Scientist: The target is a DUF4488 domain-containing protein from Parabacteroides: MKTILLLPVLSLWLLLATQAHAQVYHLHLSDNTCRITECVDTPQGVKPLGQTWKGNTFHDRFTLDFDRAIFTWEKEGKETYANKIINHTAKYAHHSFSTEQITANLTINSHRAVLQLIHFQNGQWIQVTYFCEIGN

The starting binder is a nanobody, numbered sequentially along its chain: EVQLVESGGGLVQPGGSLRLSCAASGYTSGITPMGWYRQAPGKGREFVAAIFRSGRTQYADSVKGRFTISRDNSKNTVYLQMNSLRAEDTAVYYCAALSNYDNIKSYWGQGTQVTVSS

Where do they meet?

Colleague: The binder's Pro33, Phe47, Ala50, Phe52 and Leu98 gather around the target's Phe120, with Pro33 also reaching its Trp125. CDR2 hydrogen-bonds to the target's Glu100–Gln101 loop, while CDR3 extends to its Asp41, Val46 and Ile86. These structures and all effects on binding are computed, with no experimental test.

Scientist: Suppose the first step makes Thr32 to Leu, Phe52 to Tyr and Arg53 to Pro. Would that beat the start?

Colleague: Probably not; predicted binding is far worse. Binder Thr32 and Phe52 originally rest against target Glu100, with Phe52 also meeting Gln101 and Phe120. The variant cannot be placed reliably, so the cause is unclear.

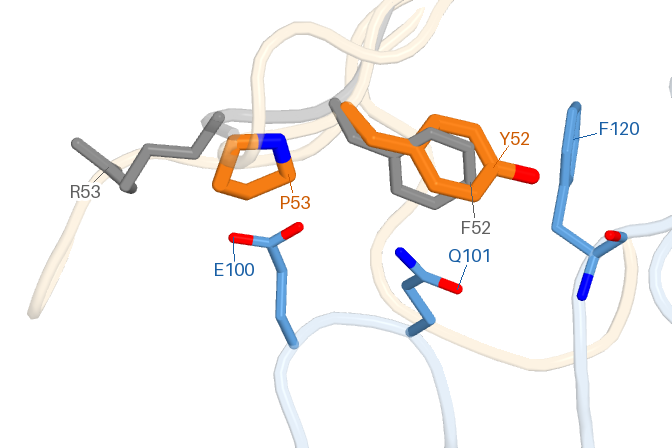
Phe52 to Tyr and Arg53 to Pro are overlaid on the earlier pose, with old side chains gray, new ones orange, and target Glu100, Gln101 and Phe120 blue. Throughout, dashed lines are the polar contacts of just the one model drawn; the text follows the consensus of the predictions, so the two can differ.

Scientist: Is the binder improved by Phe52 to Arg, Arg53 to Tyr and Asn100 to Leu?

Colleague: It appears not; it fares far worse, with no dependable bound model. Arginine puts a charge where a ring meets target Phe120, and leucine cannot make the asparagine side chain's hydrogen bonds to the target backbone. Either might contribute.

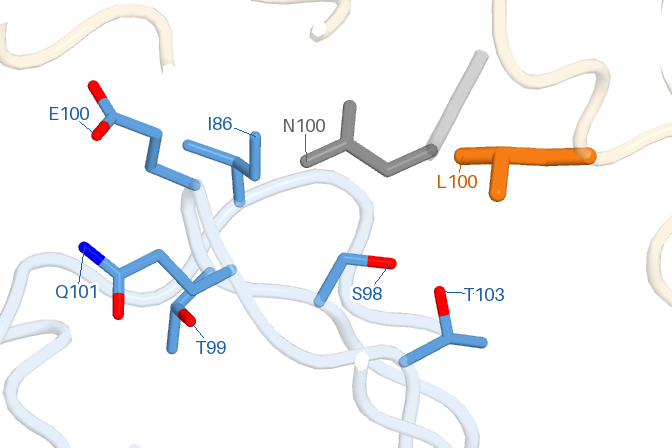
Asn100 to Leu is overlaid on the earlier pose beside target Ser98, Thr99 and Glu100.

Scientist: Could Ala50 to Pro, Leu98 to Ser and Asn103 to Asp boost affinity?

Colleague: No, predicted binding drops sharply, and the arrangement is uncertain. Binder Ala50 and Leu98 both touch target Phe120, whereas Asn103 only grazes target Gln44. Disturbing the nonpolar cover over that ring is one plausible cause.

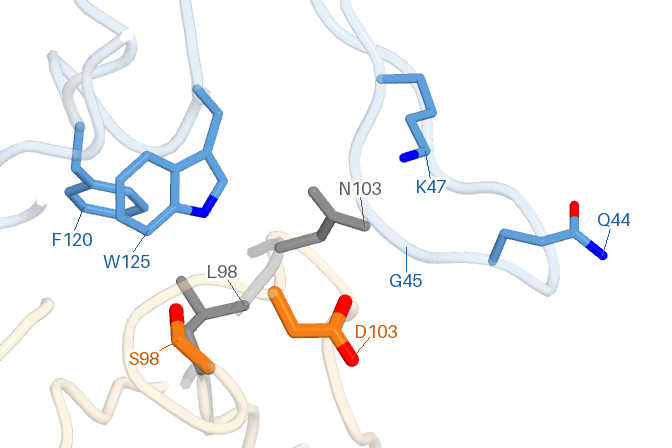
Leu98 to Ser and Asn103 to Asp are overlaid on the earlier pose near target Gln44, Phe120 and Trp125.

Scientist: Is it fair to say that Asn100 to Thr, Tyr101 to Leu and Ser106 to Pro outperform the start?

Colleague: No, they are predicted to underperform. All three CDR3 positions lose hydrogen bonds: 100 to target Ser98, Thr99 and Glu100, 101 to target Asn87, and 106 to target Asp41. Proline lies against the target's Asp41 and Val46, but apparently doesn't compensate.

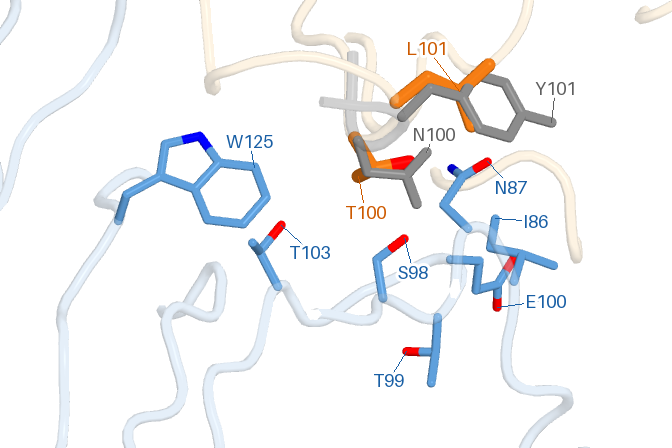
Asn100 to Thr and Tyr101 to Leu appear with target Ile86, Asn87 and Ser98.

Scientist: If Arg53 to Ser were built alone, would it beat the start?

Colleague: Probably not; the model has it falling short. Both versions of this CDR2 residue merely brush target Glu100, so the contacts don't explain the loss.

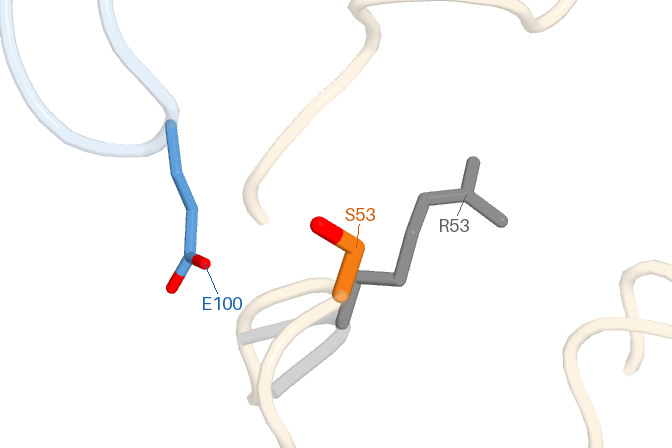
Arg53 to Ser is shown beside target Glu100.

Scientist: Does Pro33 to Ile improve the binder?

Colleague: It appears so; predicted binding improves, making this the running best. The CDR1 residue still touches target Phe120 and Trp125, and a larger, branched hydrocarbon may fit those rings better. Binder Thr32 also gains a hydrogen bond to the target's Glu100 backbone, although binder Phe47 leaves Phe120.

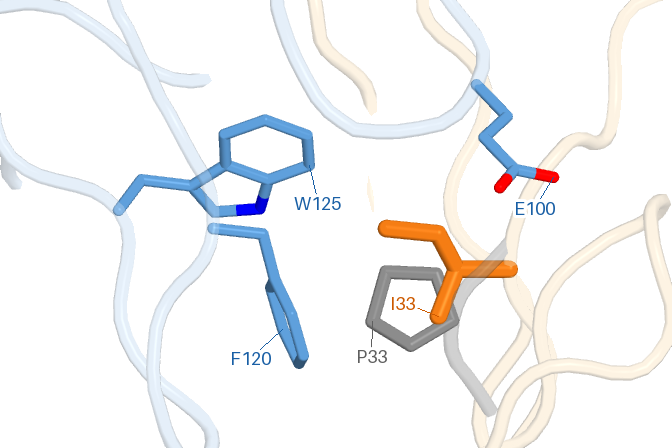
Pro33 to Ile is shown with target Glu100, Phe120 and Trp125.

Scientist: Could adding Asn100 to Ile strengthen binding?

Colleague: No, it is expected to weaken it. In the running best, the asparagine hydrogen-bonds to target Ser98, Thr99 and Ile102. Isoleucine trades those bonds for packing against target Gln101, Ile102 and Trp125, and binder Thr32 stops packing against target Glu100. That seems a poor exchange here.

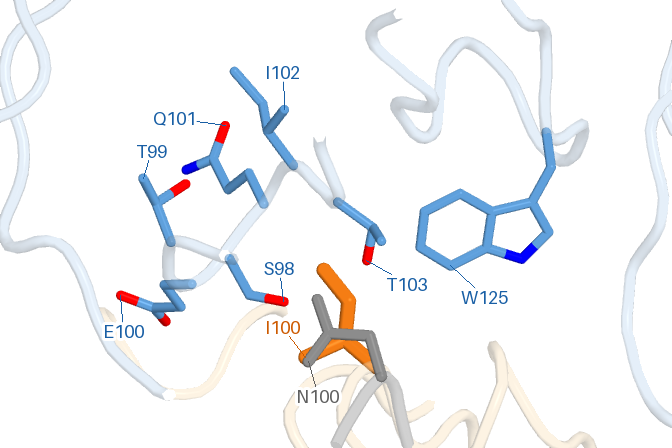
Asn100 to Ile appears among target Ser98, Gln101, Ile102 and Trp125.

Scientist: Would you say Ile33 to Thr with Phe52 to Gln outperforms the running best?

Colleague: No, it is predicted to do far worse, and no convincing complex emerges. Both replacements put polar groups where hydrophobic side chains meet target Phe120, which may undermine that patch.

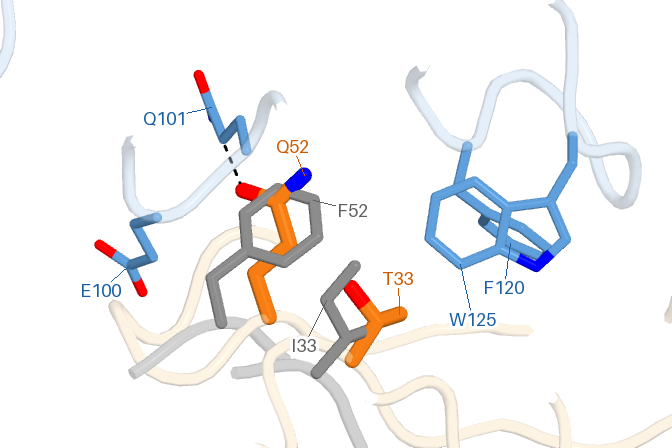
Ile33 to Thr and Phe52 to Gln appear with target Gln101, Phe120 and Trp125.

Scientist: Assuming Asn103 to Thr and Ser106 to Lys were built, would they beat the running best?

Colleague: Most likely, yes; predicted binding improves, and both carry forward. At 106, serine's hydrogen bond to target Asp41 becomes a salt bridge, and lysine's long chain lies against target Val46. Binder position 103 still only skims target Gln44 and Lys47. The charge pairing could explain the gain, but this step doesn't isolate it.

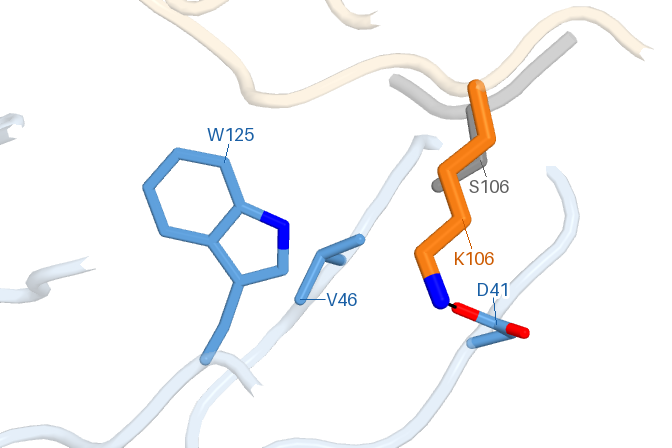
Ser106 to Lys is shown with target Asp41, Val46 and Trp125.

Scientist: Is that design improved by Thr32 to Glu and Ile104 to Pro?

Colleague: It appears not; modelled binding worsens greatly. Position 32 loses its hold on target Glu100, perhaps through repulsion between like charges. Pro104 still touches target Val46 but loses the backbone hydrogen bond there, along with the target's Thr103, Ile118 and Trp125. Other CDR2 and CDR3 contacts go too, and either replacement could be responsible.

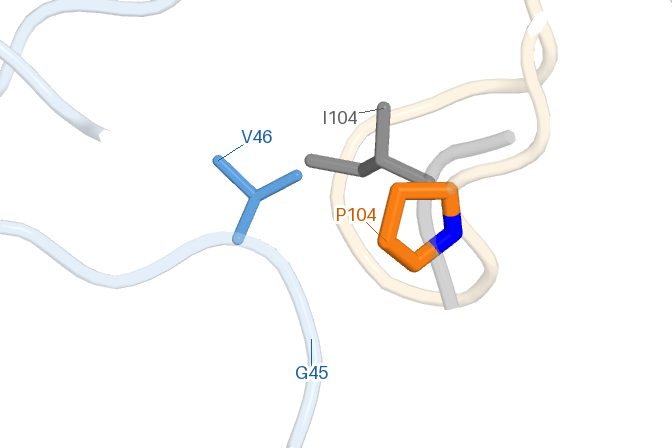
Ile104 to Pro appears by target Gly45 and Val46, with the old binder overlaid on the new pose.

Scientist: Could Thr32 to Asn, Ile33 to Pro and Lys106 to Ala raise affinity?

Colleague: No, predicted binding falls steeply, with no trustworthy placement. This undoes the helpful isoleucine, removes the charge facing target Asp41 and alters a contact with target Glu100, so several losses may combine.

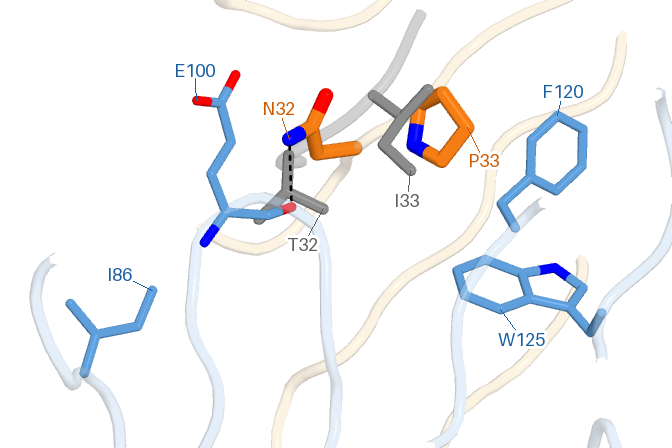
Thr32 to Asn and Ile33 to Pro appear with target Glu100, Phe120 and Trp125.

Scientist: Is it accurate to say Thr32 to Tyr with Thr103 to Val outperforms the running best?

Colleague: No, it underperforms in the model. Tyrosine reaches target Ile86 but gives up the hydrogen bond to the target's Glu100 backbone, while valine makes only glancing contact. Binder Tyr101 loses Ile86, perhaps displaced by the new ring, and binder Asn100 loses its bond to target Ile102.

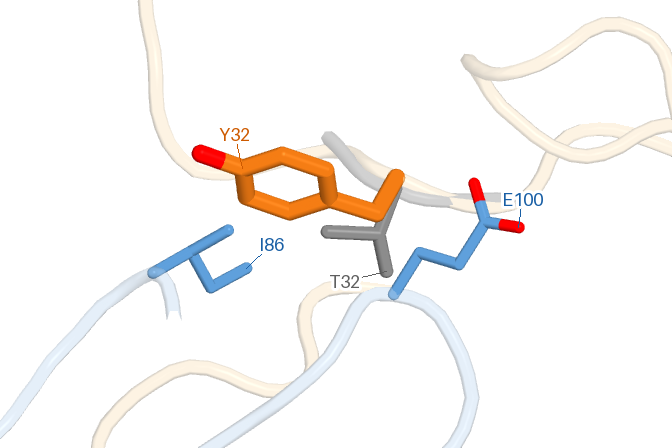
Thr32 to Tyr is shown with target Ile86 and Glu100.

Scientist: Would a variant with Phe52 to Met, Tyr59 to Leu and Asn100 to Tyr beat the running best?

Colleague: Probably not; it is predicted to fall far short. Methionine keeps phenylalanine's partners, and position 59 loses only a faint touch on target Asn122. Tyr100 bonds to target Ile102 but loses the bonds to target Ser98, Thr99 and Thr103. Despite gains elsewhere, binder Arg56 releases target Gln101, and binder Tyr101 leaves target Ile86 and Asn87. The bulky ring may be shifting CDR3.

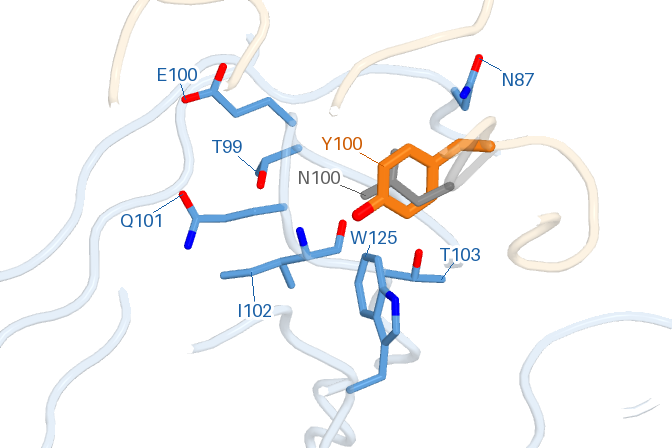
Asn100 to Tyr appears among target Glu100, Gln101, Ile102 and Trp125.

Scientist: Is the binder better with Arg56 to Ser and Lys106 to Ala?

Colleague: Apparently not; computed binding is much worse. Arg56 forms a salt bridge with target Glu100 and a hydrogen bond with target Gln101, while Lys106 pairs with target Asp41. Neither short replacement keeps a lasting contact, suggesting that one or both charge pairs matter.

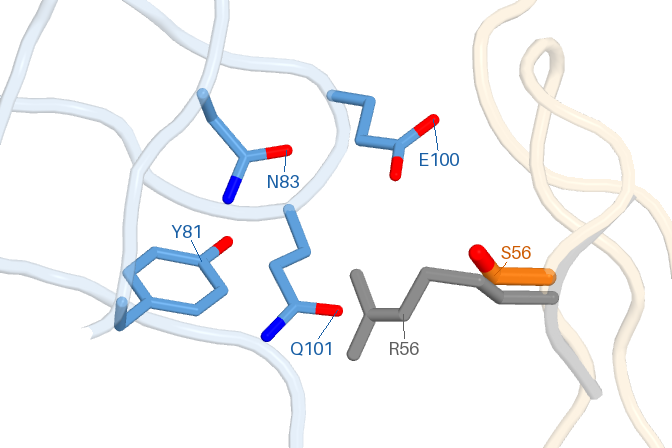
Arg56 to Ser is shown with target Tyr81, Asn83, Glu100 and Gln101.

Scientist: Could Leu98 to Met, Asn100 to Val and Ile104 to Pro boost affinity?

Colleague: Yes, predicted binding improves, and this becomes the running best. Met98 keeps contact with target Phe120 and Trp125. Val100 gives up side-chain hydrogen bonds but retains backbone bonds to target Ser98 and Thr103 while nestling against its Gln101, Ile102 and Trp125. Isoleucine there lacks those bonds, so the smaller valine may fit better.

Pro104 keeps all its predecessor's contacts, including the backbone bond to target Val46, which proline can accept through its carbonyl. Its earlier poor showing therefore probably depends on the accompanying residues. No single replacement can take the credit here.

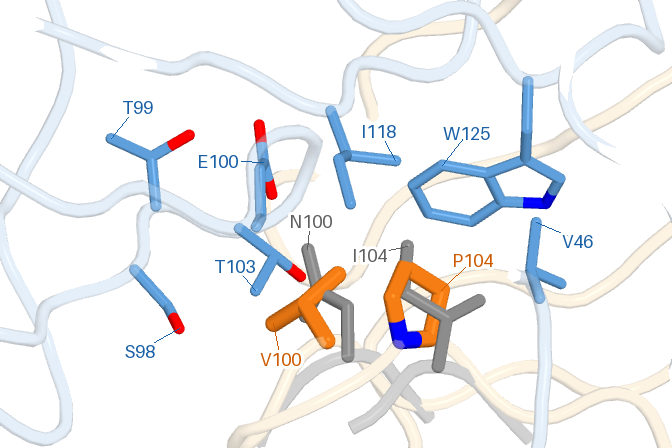
Asn100 to Val and Ile104 to Pro appear with target Val46, Ser98, Thr103, Ile118 and Trp125.

Scientist: Which design is best overall?

Colleague: This one, predicted to bind far better than the start. It carries Pro33 to Ile, Leu98 to Met, Asn100 to Val, Asn103 to Thr, Ile104 to Pro and Ser106 to Lys: EVQLVESGGGLVQPGGSLRLSCAASGYTSGITIMGWYRQAPGKGREFVAAIFRSGRTQYADSVKGRFTISRDNSKNTVYLQMNSLRAEDTAVYYCAAMSVYDTPKKYWGQGTQVTVSS

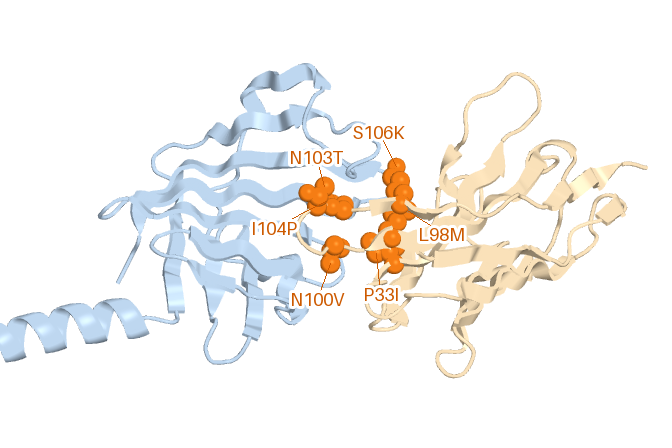
The whole final complex shows the target in pale blue and the binder in pale orange, with changed side chains as orange spheres.

Scientist: So what does this target want from a binder?

Colleague: The predictions favor hydrophobic cover over its Phe120 and Trp125, supplied by binder Ile33, Ala50, Phe52 and Met98. They favor long, positive side chains at binder positions 56 and 106, facing target Glu100 and Asp41, and a small hydrogen-bonding threonine at 32. At binder positions 100 and 104, they favor compact residues that pack while preserving backbone bonds, as valine and proline do alongside Met98.

They argue against serine at 53 and isoleucine at 100. Less certainly, because those replacements come in groups, they discourage polar residues in the hydrophobic patch, acidic or bulky residues at 32, a large ring at 100, and removing both salt bridges.